# Reshaping a nanobody against a Haloarcula DeoR regulator

The target, a DeoR family transcriptional regulator from Haloarcula: MTKWTSRDKIWNTALKKTDEIRPEAFAHAIGVSERTARDCLETMHESGVLSKQGGKGREPAVYSSLVDHPEAAE

The starting nanobody: QVQLQESGGGLVQAGGSLRLSCAASGSSISDYNAGWYRQAPGKEREFVATIISGGRTNYADSVKGRFTISRDNAKNTVYLQMNSLKPEDTAVYYCAVWDASPYLLGRLIKYWGQGTQVTVSS

The site spanned two helical stretches of the target, around R7 and W11 and around E46 and S47, plus loop residues including G48, V49, L66 and V67. The nanobody met it with its framework and all three CDRs. Numbering is sequential along each chain, with no antibody scheme.

Every structure and outcome here was computed, and none was measured in a lab. Each mutant was compared with the parent, the best design up to that point, and all swaps were in the nanobody.

## CDR2 and the target's helices

The first mutant combined T50V and N58R in CDR2. T50 had grazed the target's W11, S47 and V49, while N58 lay against W11 and hydrogen-bonded to S47. The mutant was predicted to bind less avidly than the parent. It had no reliable pose, though an arginine near the target's R7 may have brought charge repulsion.

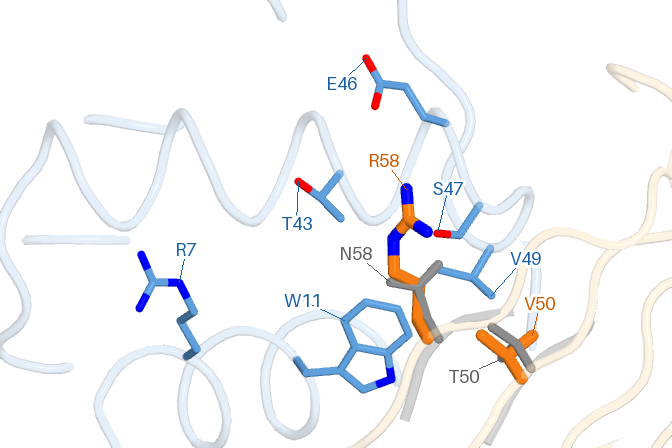
N58R and T50V near target R7, W11, S47 and V49, with old side chains gray, new ones orange and target residues blue. Throughout, dashed lines are the polar contacts of just the one model drawn; the discussion ignores those that don't recur across predictions.

Next came I52T and N58D, at two residues that both touched the target's S47. The predicted outcome was a more stable complex, and this became the parent. T52 still rested on S47. D58 kept the asparagine's contacts and added a salt bridge to target R7, while the nanobody's R56 gained a hydrogen bond to S47. The new charge pair was a plausible cause, though neither swap was tested alone.

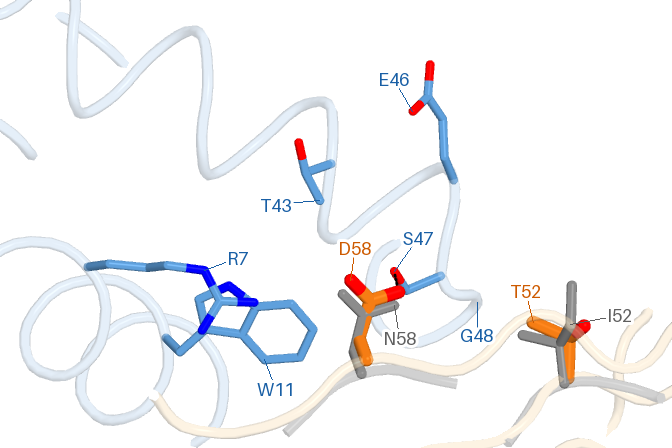
N58D and I52T beside target R7, W11, E46 and S47.

D58T replaced that salt-bridging aspartate, alongside L104I at a CDR3 position with no lasting target contact. Together they loosened predicted binding. I104 only brushed target S51. T58 held on to W11 and S47 but could not pair with R7, which suggested that the negative charge mattered.

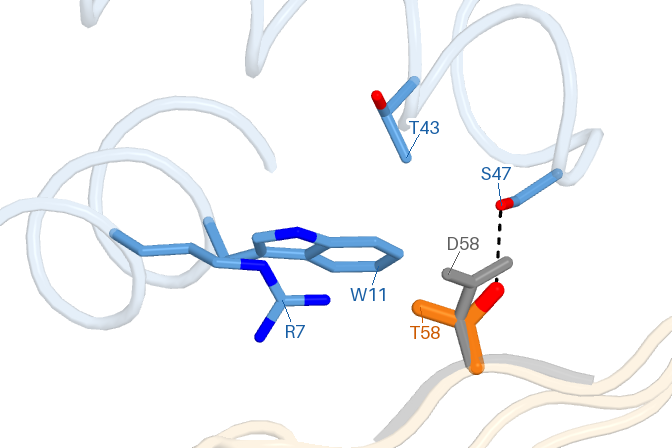
D58T with target R7, W11, T43 and S47.

T50I changed a residue now resting on target V49, and L104A shortened the idle CDR3 leucine. With both swaps, binding was expected to be severely compromised. No dependable pose emerged. Position 50 was the likelier culprit, since it had touched the target.

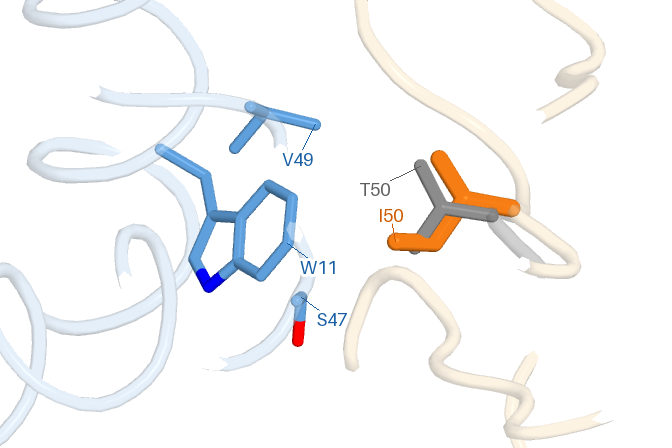
T50I near target W11, S47 and V49.

R56D was paired with D58T. R56 had formed a salt bridge with target E46 and a hydrogen bond with S47, and D58 had paired with R7. In the model, this mutant engaged the target far less strongly than the parent, without settling into a clear pose. Both charge pairs were removed, and an acid facing E46 probably added repulsion.

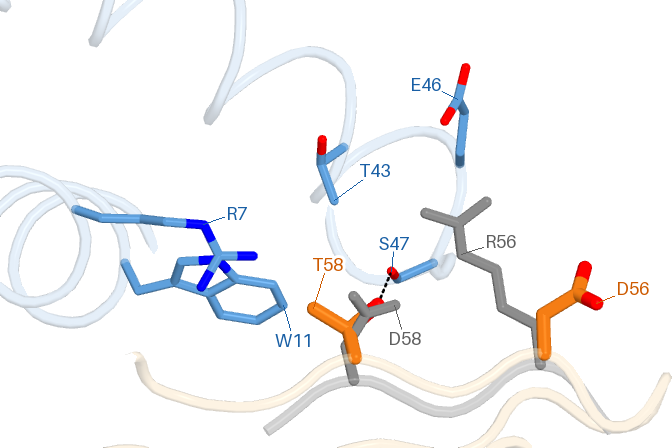
D58T and R56D with target R7, W11, E46 and S47.

## Around the target's G48 and V67

T52Y enlarged a residue resting on target S47, while W98T shrank a CDR3 tryptophan that covered V49, L66 and V67 and hydrogen-bonded to the G48 backbone. The mutant was expected to bind much less avidly, and its placement was uncertain. Tyrosine may have crowded the helix, or threonine may have offered too little nonpolar surface.

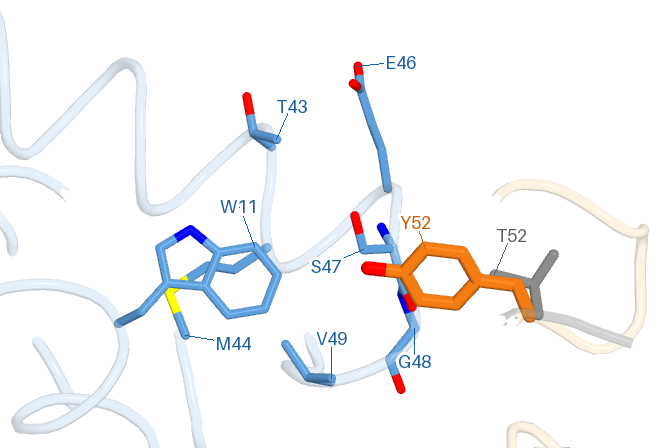
T52Y laid onto the parent's pose, near target T43, E46, S47 and G48.

N33G removed a CDR1 side chain that hydrogen-bonded to the target's G48 backbone. Its partner, K110E, reversed a CDR3 charge that now paired with target D68. The computed result was a heavily destabilized complex with no trustworthy pose. Glutamate beside D68 would be expected to repel, but the lost hydrogen bond could also have contributed.

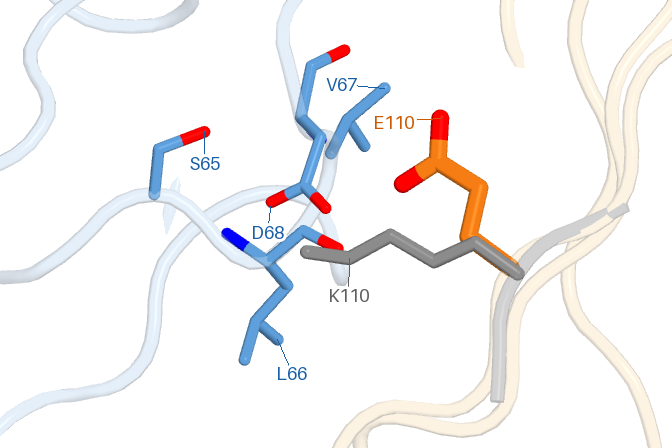
K110E laid onto the parent's pose, beside target L66, V67 and D68.

T50S trimmed the residue on target V49, and W98F put a smaller ring in place of the tryptophan spanning G48, V49, L66 and V67. These swaps sharply loosened predicted binding. Both were chemically conservative, and with no credible pose there were no contacts to explain so large a drop.

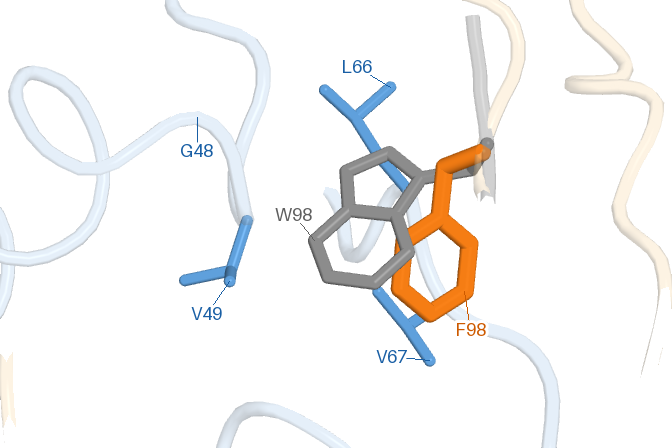
W98F laid onto the parent's pose, with target G48, V49, L66 and V67.

N33D altered the asparagine bonded to the target's G48 backbone, and R56S replaced the arginine holding E46 and S47. Binding was predicted to be badly compromised by this pair. Again the model could not place the nanobody with confidence. Serine cannot form a salt bridge, and aspartate cannot normally donate a hydrogen bond as asparagine does, so either swap might have hurt.

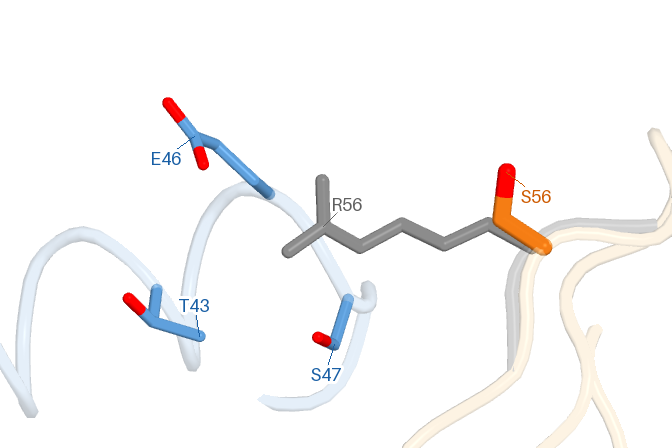
R56S laid onto the parent's pose, near target T43, E46 and S47.

## CDR3 and the target's S65 to D68 stretch

L104Y put a ring at the position with no steady contact, and K110M replaced the lysine paired with target D68. The mutant was predicted to engage the target less strongly. Y104 found no regular partner, and M110 traded the salt bridge for packing on V67 and D68. The nanobody's N33, Y37 and T50 also lost contacts with G48, V67 and V49, respectively, hinting at a wider shift that could not be assigned to one swap.

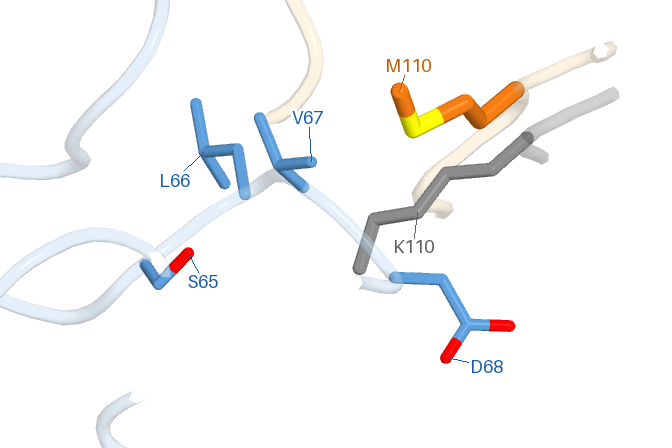
K110M with target S65, L66, V67 and D68.

L108I changed a CDR3 leucine lying on target L66, and K110V replaced the D68-binding lysine. This mutant was expected to bind less avidly than the parent. I108 stayed on L66, but V110 touched only V67, and the nanobody's T50 left V49. Valine may have been too short to reach D68.

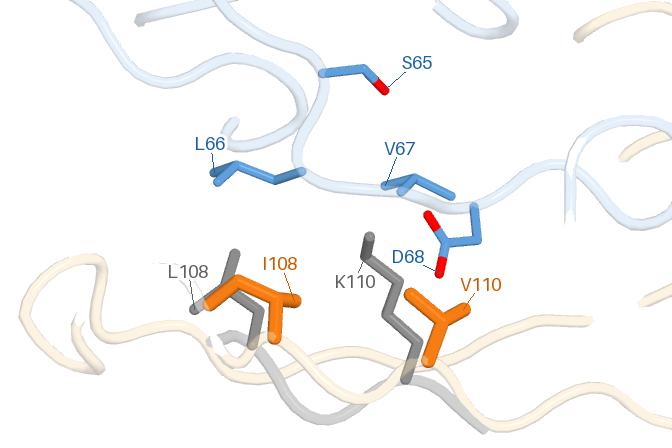
K110V and L108I beside target L66, V67 and D68.

N33Q lengthened the side chain bonded to the target's G48 backbone, and Y59Q changed a CDR2 residue whose own backbone bonded to target R7. The predicted stability of the complex was about unchanged, and the parent was kept. Q33 leaned on G48 without the hydrogen bond, suggesting that bond was dispensable here. Q59 preserved the link to R7, as might be expected of a main-chain contact.

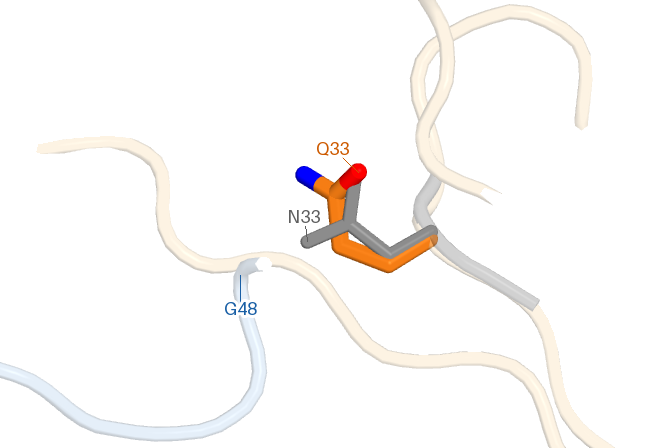
N33Q next to target G48.

Y59A cut back that same backbone-bonded residue, while L108R replaced the leucine on target L66. The pair tightened predicted binding and was carried forward. A59 kept the bond to R7, and R108 only skimmed S51, S65 and L66. These contacts did not explain the gain.

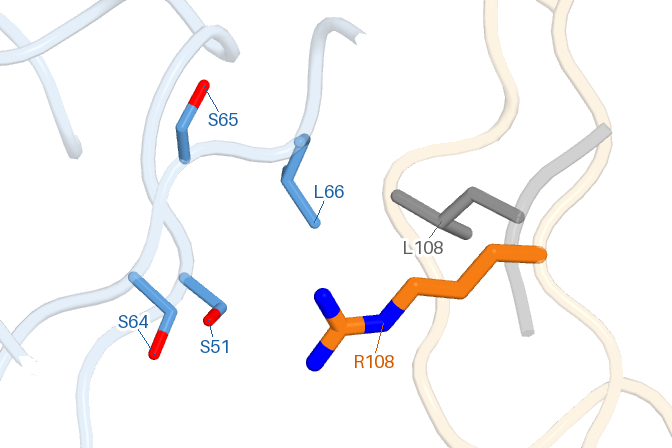
L108R with target S51, S64, S65 and L66.

W98I replaced the tryptophan covering target G48, V49, L66 and V67, and K110M again replaced the lysine paired with D68. The model predicted that binding would improve, making this the new parent. I98 touched just L66, and M110 lay across V67 and D68. The nanobody's T50 lost V49, and R56 lost its bond to S47. The two nonpolar residues may have fitted this loop well together, although the contacts alone gave no clear reason. K110M had now appeared in both a loss and a gain, so its partner or background evidently mattered.

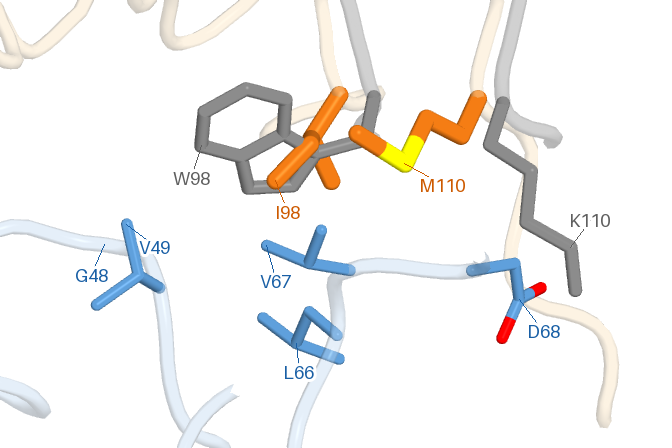
W98I and K110M with target G48, V49, L66, V67 and D68.

## CDR2 beside the target's W11 and E46

T50Y enlarged a threonine now resting on target W11, and I98M changed the isoleucine on L66. The modelled mutant engaged the target far less strongly. M98 retained L66, and Y50 touched both W11 and S47. However, the nanobody's D58 came off W11 and R56 lost its salt bridge to E46, so the ring may have displaced its neighbors.

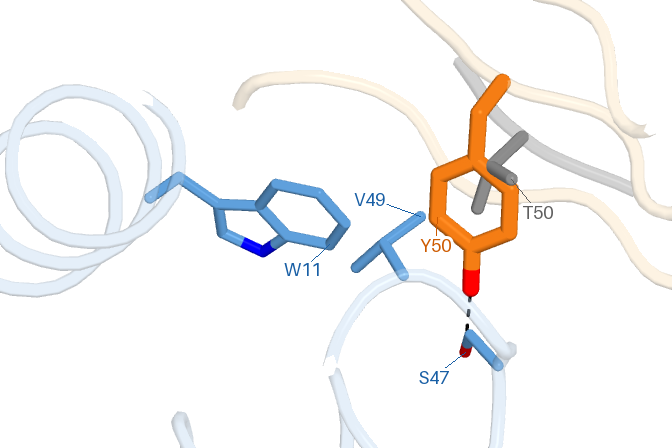
T50Y near target W11, S47 and V49.

T52I restored the original residue where threonine sat on target S47, and R56A removed the arginine paired with E46. This mutant was expected to bind far less avidly. I52 made only glancing contact with E46 and S47, and A56 had no stable partner. The nanobody's N33, R45 and D58 also lost contacts with G48, K16 and W11, respectively. Since the starting design had carried I52, losing the arginine seemed the likelier cause.

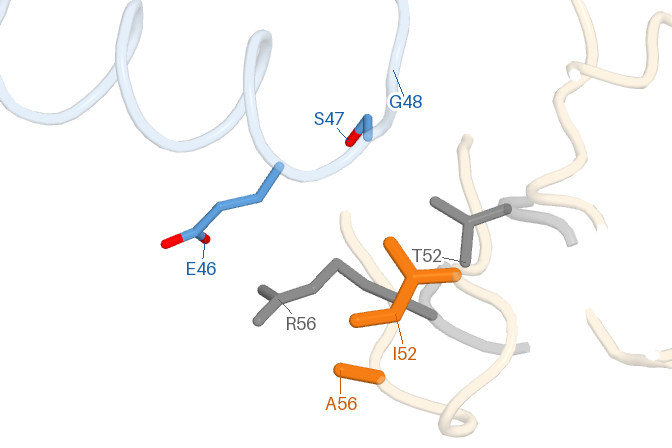
T52I and R56A beside target E46, S47 and G48.

## The whole interface

The best design overall was the W98I and K110M mutant, which also carried I52T, N58D, Y59A and L108R. It was predicted to bind far better than the starting nanobody, with a confidently modelled interface.

Its sequence: QVQLQESGGGLVQAGGSLRLSCAASGSSISDYNAGWYRQAPGKEREFVATITSGGRTDAADSVKGRFTISRDNAKNTVYLQMNSLKPEDTAVYYCAVIDASPYLLGRRIMYWGQGTQVTVSS

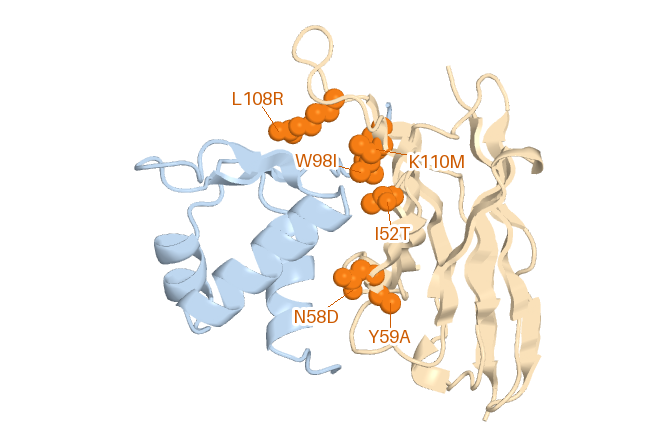
The final complex, with the target pale blue, the nanobody pale orange and side chains that differ from the start as orange spheres.

The predictions favored two charge pairs in CDR2: an arginine at 56 for target E46 and an aspartate at 58 for target R7. Small threonines suited 50 and 52, against W11 and S47. Position 59 bonded through its backbone and accepted quite different side chains.

In CDR3, they favored I98 and M110 together on the target's L66 to D68 loop. R108 accompanied them, finally packing on L66 and bonding to the S65 backbone, while CDR1's N33 bonded to the G48 backbone. The untested framework supplied much of the rest: F47 on target W11 and L15, Y37 and W112 on V67, and the acids E44 and D61 paired with K16 and R7.

The changes to avoid were replacing R56 or T50, removing the acid at 58, putting a bulky ring at 52, and setting like charges against target R7, E46 or D68. Nonpolar character alone did not guarantee success at 98, where phenylalanine and methionine both appeared in poor mutants. Every swap came with a partner, so these preferences remain inferences from predicted pairs.